The target is single-stranded DNA-binding protein from Limosilactobacillus.

Target sequence: MISATIIGRLTRDPEQQQVGQYNVTHFTVASNSTRKNRDGEYDNTFVRCTVFGRQGDVIAQRFQKGQPIIVSGELSTSTWKDKQGQDRTSVEMSVQNFSFTLQDRFQNQSSGQDHVEEVSDDDMPF

Starting nanobody, numbered sequentially along the chain: QVQLVESGGGLVQVGGSLRLSCVVSGSNFSIYPVGWYRQAPGKRREMVADILPDGNTSYAGSVKGRFTISRDNAKKTSYLQMNNVKPEDTGVYYCRLVSWDSYWGQGTQVTVSS

The predicted pose of the binder on its target:
Amino acid sequence: MISATIIGRLTRDPEQQQVGQYNVTHFTVASNSTRKNRDGEYDNTFVRCTVFGRQGDVIAQRFQKGQPIIVSGELSTSTWKDKQGQDRTSVEMSVQNFSFTLQDRFQNQSSGQDHVEEVSDDDMPF
Amino acid sequence: QVQLVESGGGLVQVGGSLRLSCVVSGSNFSIYPVGWYRQAPGKRREMVADILPDGNTSYAGSVKGRFTISRDNAKKTSYLQMNNVKPEDTGVYYCRLVSWDSYWGQGTQVTVSS
Repeated sequence: MISATIIGRLTRDPEQQQVGQYNVTHFTVASNSTRKNRDGEYDNTFVRCTVFGRQGDVIAQRFQKGQPIIVSGELSTSTWKDKQGQDRTSVEMSVQNFSFTLQDRFQNQSSGQDHVEEVSDDDMPF
Repeated sequence: QVQLVESGGGLVQVGGSLRLSCVVSGSNFSIYPVGWYRQAPGKRREMVADILPDGNTSYAGSVKGRFTISRDNAKKTSYLQMNNVKPEDTGVYYCRLVSWDSYWGQGTQVTVSS
């Protein structure tokens, strides 16, 4: 078991699907490196988050693309092939807890975004 | 790659019992919900039961009290125990792993005969 806490921003609005009597909520968090790379850009680590039940419902209601979030839970990896046929590894989290700043919540969360690098569909198929 | 393989289907008499199994490979099974679904000919696939990673379960009203879903995380396997089966339980039974993507097995046929 790997337990982690990740600070980052949502890459898209959360998506939900109903499974039985509960919802499953999916979102991706981009977490920036604290250092710039050779091109003057911050590298991102992408974590595919899954939350089931009430916590996921709250996330889907209160978070949107670009908004900062803190998530904690169990990490795992999955392997898949991209559109070019190359092996890729995704970091996934089963979210146990989340947090957001109260100031962003009261004032509309999108205004607090400093730097978010969007990822193309070819690099991160959802 | 994630694969789900159902087994244990077959012919069973009304009032009888049958146990289905779903073996999952290629994923971290223990952190994701598992669901069982069924599809009768000409009908939409419907939820039968699901089980969360923590062991909490839910059931469709038509099977509650007769079917029991379980999981063994060490074996990456979910079970559907079908008791007191009825003709309306006939169909193809699918398991589903609800991770980032939903993964489905190929299904196992259950036929309830009078």

All structures and binding effects described here are predicted, and none has been measured.

## Variant 1: N28L

The template, meaning the best design so far, is initially the starting nanobody. Its CDR1 residue N28 rests against target S76. What does the replacement N28L do?

Prediction: The variant matches the template in silico, and since only improvements are kept, it is set aside. L28 meets target S78 and E92, and binder S27 gains a hydrogen bond to target S76, but binder M47 leaves target G20. These changes may cancel out.

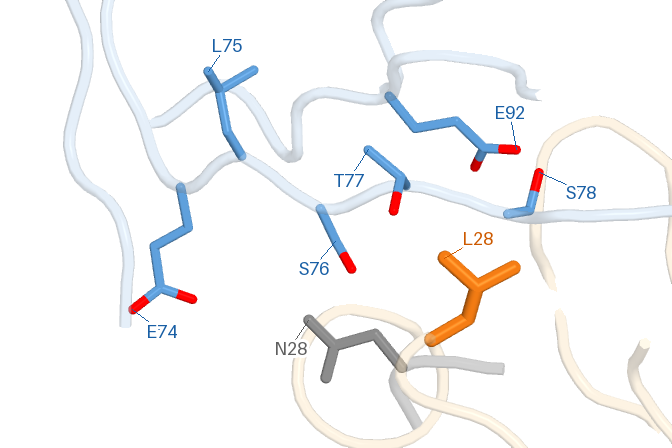
N28L near target S76, S78 and E92, with the old side chain gray, the new one orange and target residues blue. The close-ups each come from a single predicted structure, whose polar contacts are dashed; the text counts only contacts that most of the models share.

## Variant 2: S58T

In CDR2, S58 touches target Q21. Does the extra methyl group of S58T matter?

Prediction: Computed performance stays about level. T58 still touches target Q21, suggesting that either small side chain serves. Elsewhere, binder Q1 gains a backbone hydrogen bond with target T79, and binder M47 loses target G20.

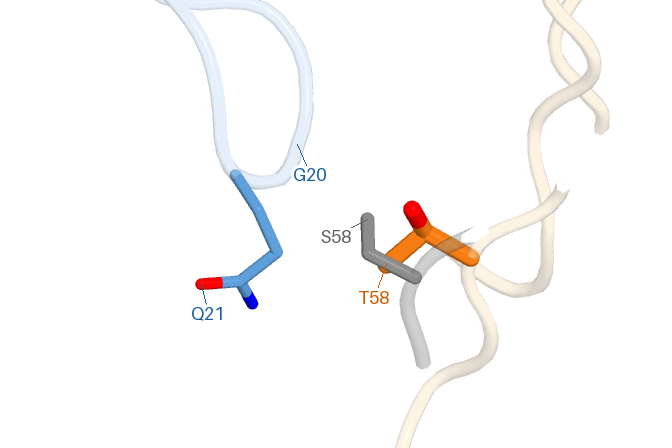
S58T beside target G20 and Q21.

## Variant 3: S99N

S99 in CDR3 only grazes target H26 and T50. How does S99N fare?

Prediction: It underperforms the template in silico. No reliable binding arrangement emerges, so new contacts are unknown. The larger amide may not fit this part of the loop.

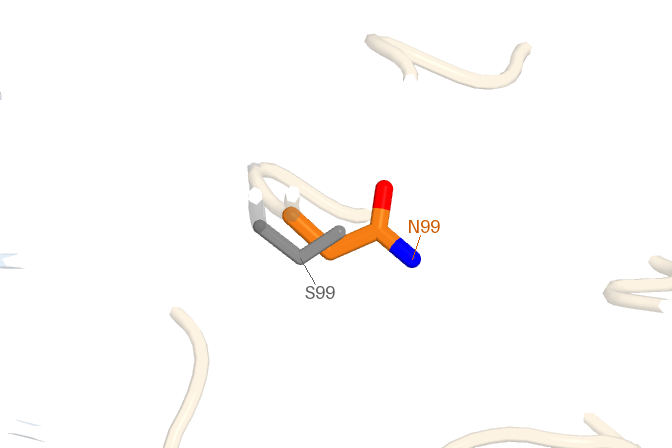
S99N superimposed on the template's pose, with no target residue near enough to draw.

## Variant 4: L52W

L52 in CDR2 lies against the rings of target Y22 and F52. What follows from L52W?

Prediction: In silico, the variant underperforms, and it cannot be placed on the target with confidence. Tryptophan is perhaps too bulky for the space leucine occupies.

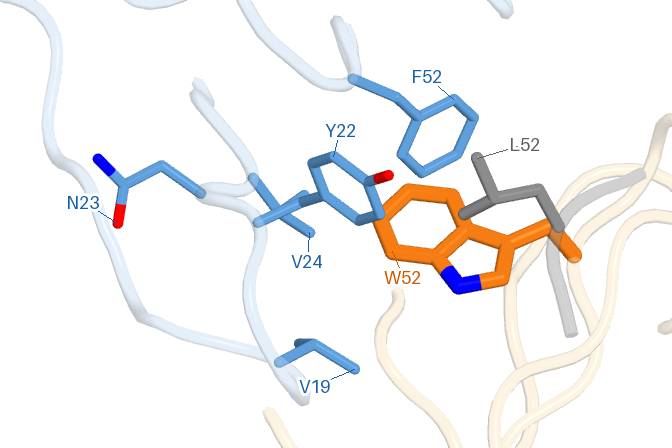
L52W among target V19, Y22, V24 and F52.

## Variant 5: N56R

N56 in CDR2 makes no lasting contact with the target. What does a positive charge do in N56R?

Prediction: Variant and template perform alike in silico. R56 merely brushes target Y22, so it is probably too peripheral to matter. Binder D50 newly touches target V19 and hydrogen-bonds to the target's G20 backbone, without evident benefit.

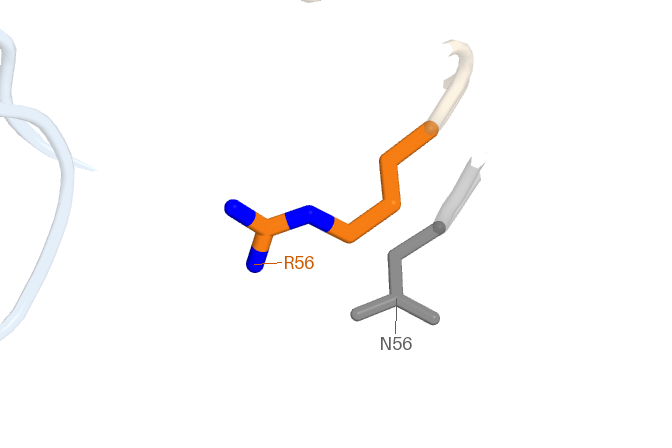
N56R, with no target residue within drawing range.

## Variant 6: V98L

V98 in CDR3 sits against target V19 and V24. How does this hydrophobic patch respond to V98L?

Prediction: Leucine underperforms valine in silico, leaving no dependable model of the complex. The patch may have room only for the shorter side chain.

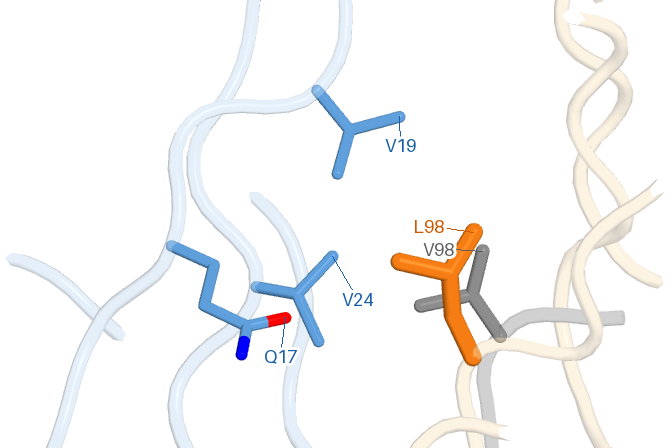
V98L with target Q17, V19 and V24.

## Variant 7: I31Y

I31 in CDR1 contacts the target's strands at E74 and S94. What is the effect of I31Y?

Prediction: This replacement underperforms in silico. Its placement on the target is uncertain, but a long aromatic side chain plausibly fits these strands less well than compact isoleucine.

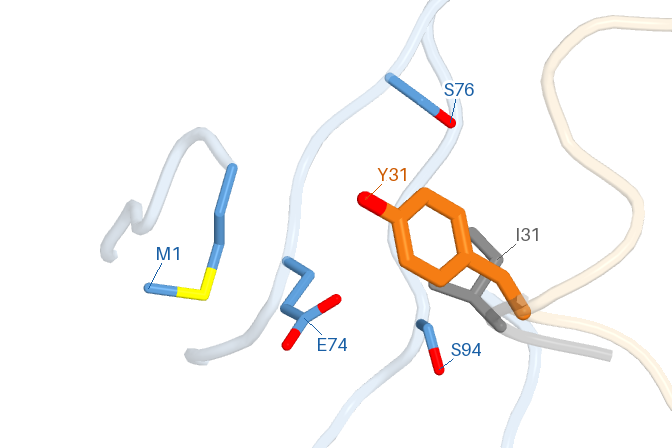
I31Y near target E74, S76 and S94.

## Variant 8: W100D

W100 in CDR3 lies across target H26, F27 and R48. What happens when W100D puts an acid near that arginine?

Prediction: The variant underperforms in silico and finds no convincing bound position. Any charge attraction probably fails to make up for the loss of a broad ring.

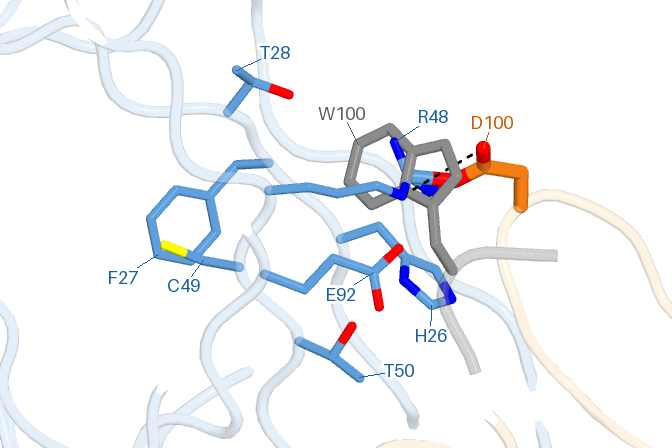
W100D facing target H26, F27 and R48.

## Variant 9: W100Y

W100Y sets a different ring against the same target residues, H26, F27 and R48. How does it compare?

Prediction: Tyrosine ties with tryptophan in silico, so W100 stays. Y100 preserves those contacts and hydrogen-bonds to target T28. Binder Q1 also reaches target K81, and binder D50 engages target V19 and G20. Taken with W100D, this suggests that aromatic surface is what counts.

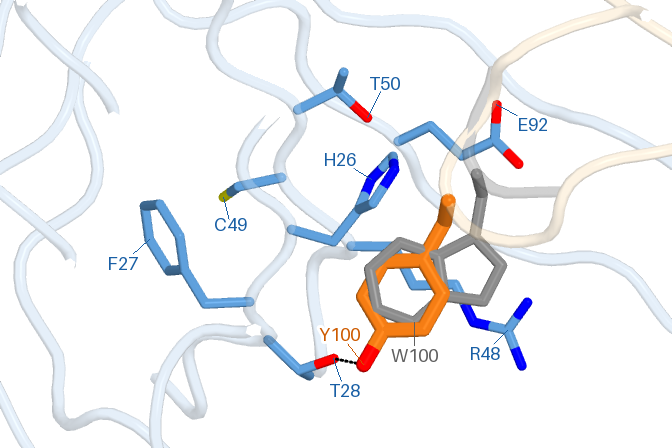
W100Y with target H26, F27, T28 and R48.

## Variant 10: S58N

CDR2's S58 leans on target Q21. What does an amide bring in S58N?

Prediction: Little changes in silico. N58 only skims target Q21 and Y22, which implies that the serine's contact contributes little.

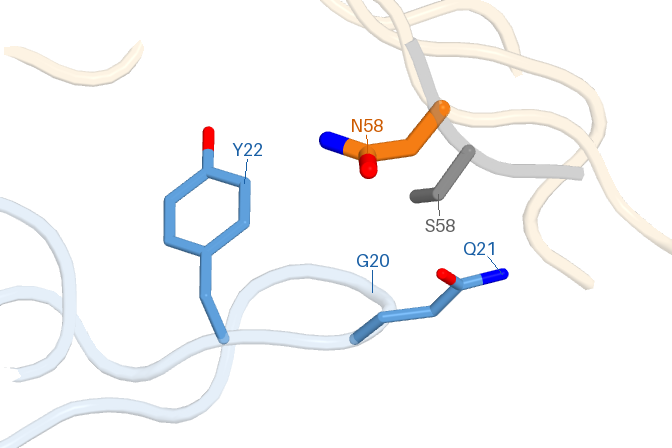
S58N next to target G20, Q21 and Y22.

## Variant 11: P33L

P33 in CDR1 touches target Y22. What comes of trading its rigid ring for a branched chain in P33L?

Prediction: The variant outperforms the template in silico by a wide margin and becomes the new template. L33 meets target V19 and F52. Its longer reach probably fills this hydrophobic patch better, and removing proline may also let the loop settle differently.

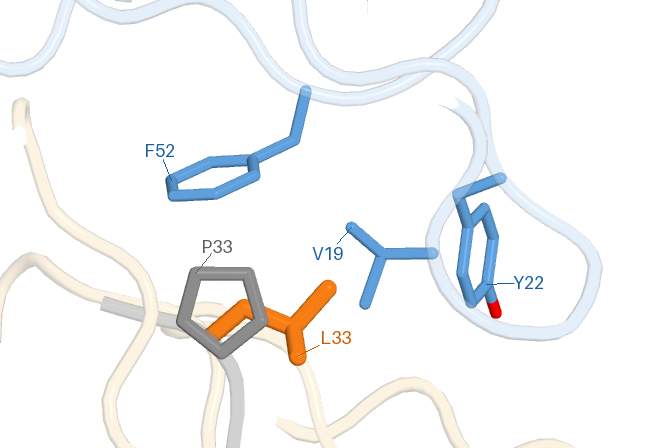
P33L among target V19, Y22 and F52.

## Variant 12: Y103R

Y103 in CDR3 has no persistent partner on the target. How does Y103R affect the P33L template?

Prediction: It underperforms severely in silico. R103 likewise lacks a steady partner. Binder D101 gains a salt bridge to target R48, while hydrogen bonds vanish from binder Y32 to target S76 and from the binder's S99 backbone to target H26. Direct contacts do not explain the drop; the tyrosine may support CDR3's shape.

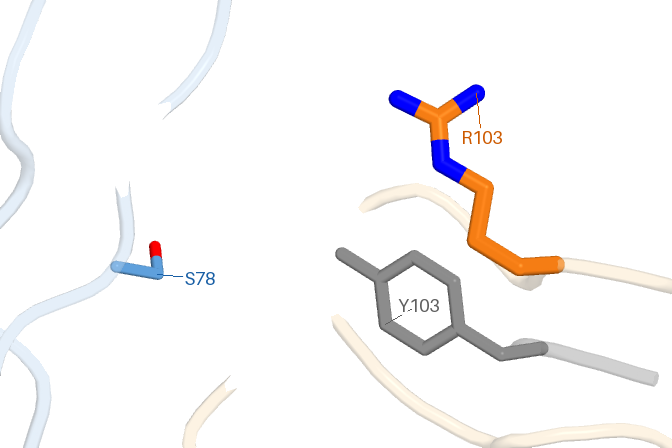
Y103R with target S78.

## Variant 13: S99G

In the current template, the backbone of CDR3's S99 hydrogen-bonds to target H26. What if S99G removes the side chain?

Prediction: Glycine outperforms serine in silico and joins P33L in the template. The backbone bond survives, and binder S30 gains a hydrogen bond to target E74. However, binder I31 loses its bond to target S94, and binder Y32 its bonds to target S76 and E92, so contacts alone do not explain the gain. Given the earlier S99N result, a tight or strained turn that prefers glycine is plausible.

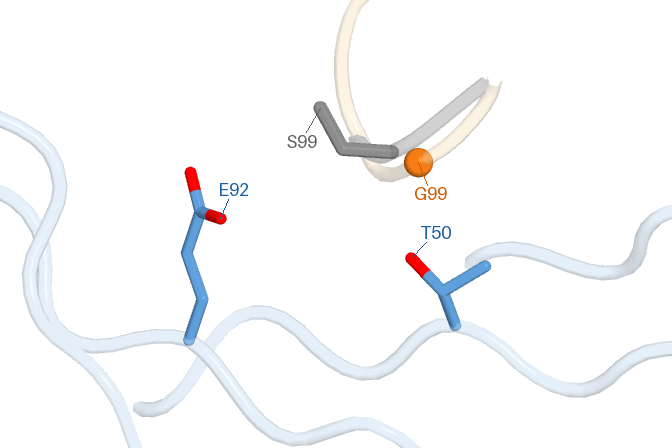
S99G near target T50 and E92.

## Variant 14: S58N

S58 in CDR2 now touches both target Q21 and Y22. What does S58N do in this setting?

Prediction: The result is roughly a draw in silico, and serine remains. N58 keeps only target Y22, again suggesting a tolerant position.

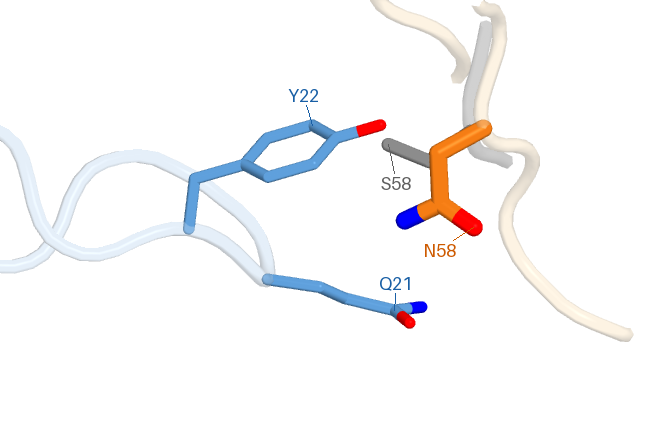
S58N alongside target Q21 and Y22.

## Variant 15: N28L

N28 in CDR1 now hydrogen-bonds to target E74 and S76 and rests on the latter. How does N28L fare alongside P33L and S99G?

Prediction: Here it outperforms the template in silico and is carried forward. L28 settles against target S78, while binder S27 gains hydrogen bonds to target S76 and the target's T77 backbone. Because the same replacement is neutral in variant 1, its benefit probably depends on how the intervening replacements position CDR1.

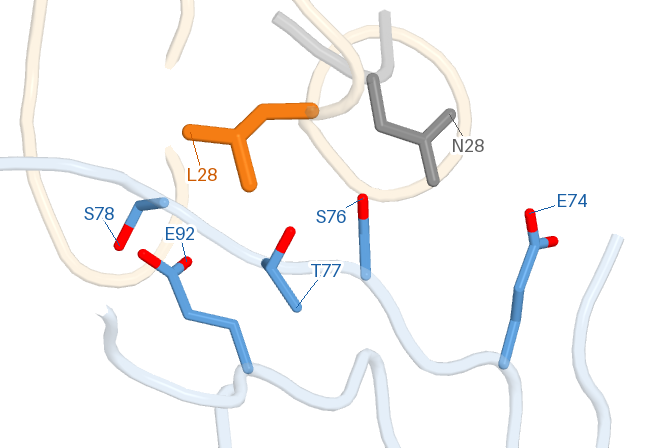
N28L beside target E74, S76, T77 and S78.

## Variant 16: Y32K

Y32 in CDR1 lies against target E92 and hydrogen-bonds to it. What results when Y32K offers that glutamate a positive charge?

Prediction: Lysine underperforms in silico. K32 makes only glancing contact with target F52 and E92, with no salt bridge. Binder L28 picks up target S76, but binder S27 loses a hydrogen bond there, and binder I31 leaves target S76 and E92. The ring likely helps seat the loop.

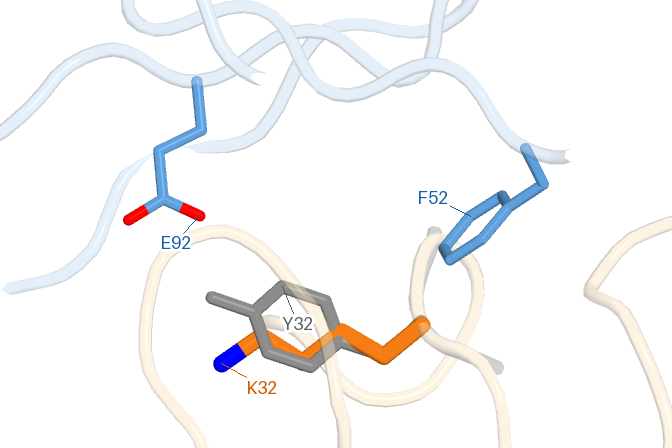
Y32K near target F52 and E92.

## Variant 17: Y32L

Y32L swaps the same tyrosine, the partner of target E92, for a purely hydrophobic residue. What is the outcome?

Prediction: In silico, this variant underperforms the template heavily. L32 loses target E92 and scarcely reaches target F52. Binder L33 and M47 lose target Y22 and Q21 respectively, although binder I31 gains a backbone hydrogen bond to target S94. Both tyrosine's reach and its hydroxyl seem to matter.

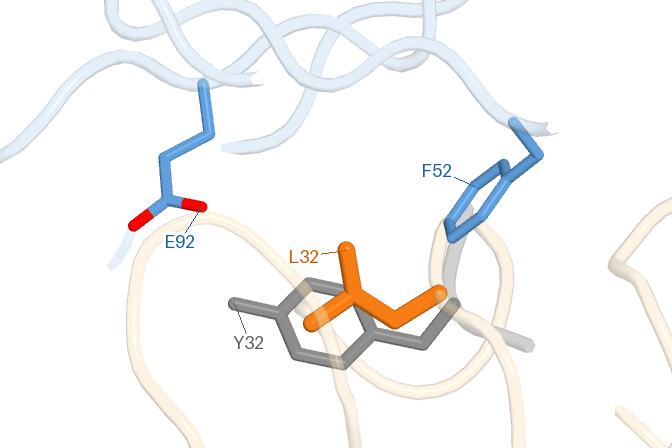
Y32L with target F52 and E92.

## Variant 18: Y59E

Y59 in CDR2 hydrogen-bonds through its backbone to target Q21. Does Y59E make a difference?

Prediction: The variant is on a par with the template in silico and is not adopted. E59 retains the bond, though binder M47 loses touch with target Q21. A backbone contact presumably depends little on the side chain.

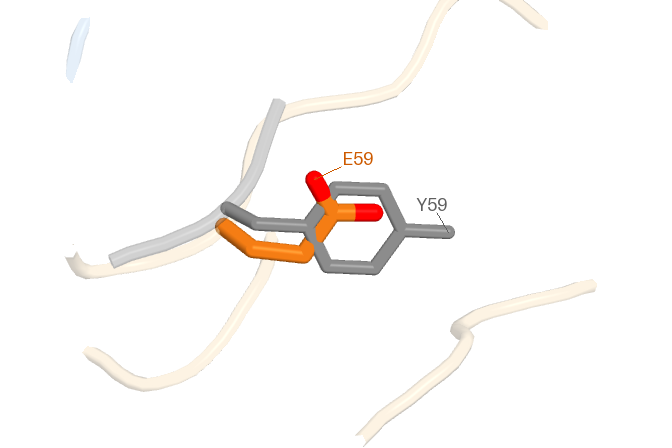
Y59E, with no target residue close enough to show.

## Variant 19: L28R

L28 in CDR1 rests on target S78. How does the long, charged side chain of L28R compare?

Prediction: Arginine underperforms leucine in silico. R28 shifts to target S76, and binder S27 loses its hydrogen bonds to target S76 and T77, while binder V98 regains target V24. Arginine may displace its neighbor from the target strand.

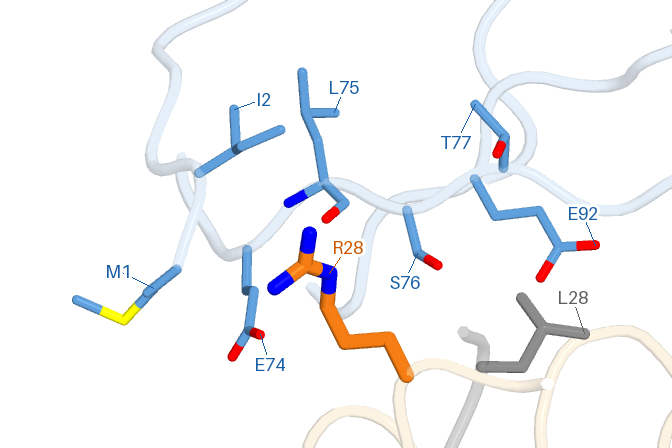
L28R near target E74, S76, T77 and E92.

## What the predictions favor

The best design combines N28L, P33L and S99G, and it far outperforms the starting nanobody in silico, with a confidently modelled interface.

Final sequence: QVQLVESGGGLVQVGGSLRLSCVVSGSLFSIYLVGWYRQAPGKRREMVADILPDGNTSYAGSVKGRFTISRDNAKKTSYLQMNNVKPEDTGVYYCRLVGWDSYWGQGTQVTVSS

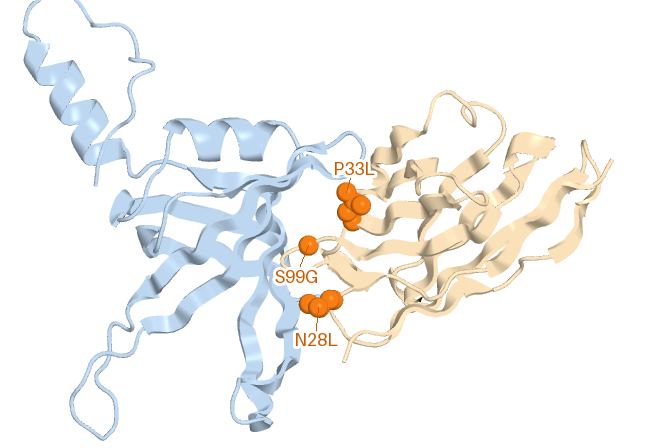
The whole final complex, with the target pale blue, the binder pale orange and the replacements N28L, P33L and S99G as orange spheres.

The predictions favor moderately sized hydrophobic side chains over the target's V19, Y22 and F52, supplied by binder L33, L52, P53 and V98. Leucine at position 33 brings the largest computed gain.

Along the target strands bearing E74, S76, S78, E92 and S94, they favor a CDR1 that mixes hydrogen bonding, through S27, S30 and Y32, with aliphatic packing, through L28 and I31. The advantage of L28 appears only in the template carrying P33L and S99G. In CDR3, they favor glycine at 99 and tryptophan or tyrosine at 100, facing target H26, F27 and R48.

Binder positions 56, 58 and 59 tolerate the replacements tried. The predictions argue against extra bulk at 31, 52, 98 and 99, and against giving up Y32 or Y103, even though the latter has no steady target contact. They also discourage L28R, Y32K and W100D, each of which trades a packed side chain for a charge and underperforms in silico despite an opposite charge nearby on the target.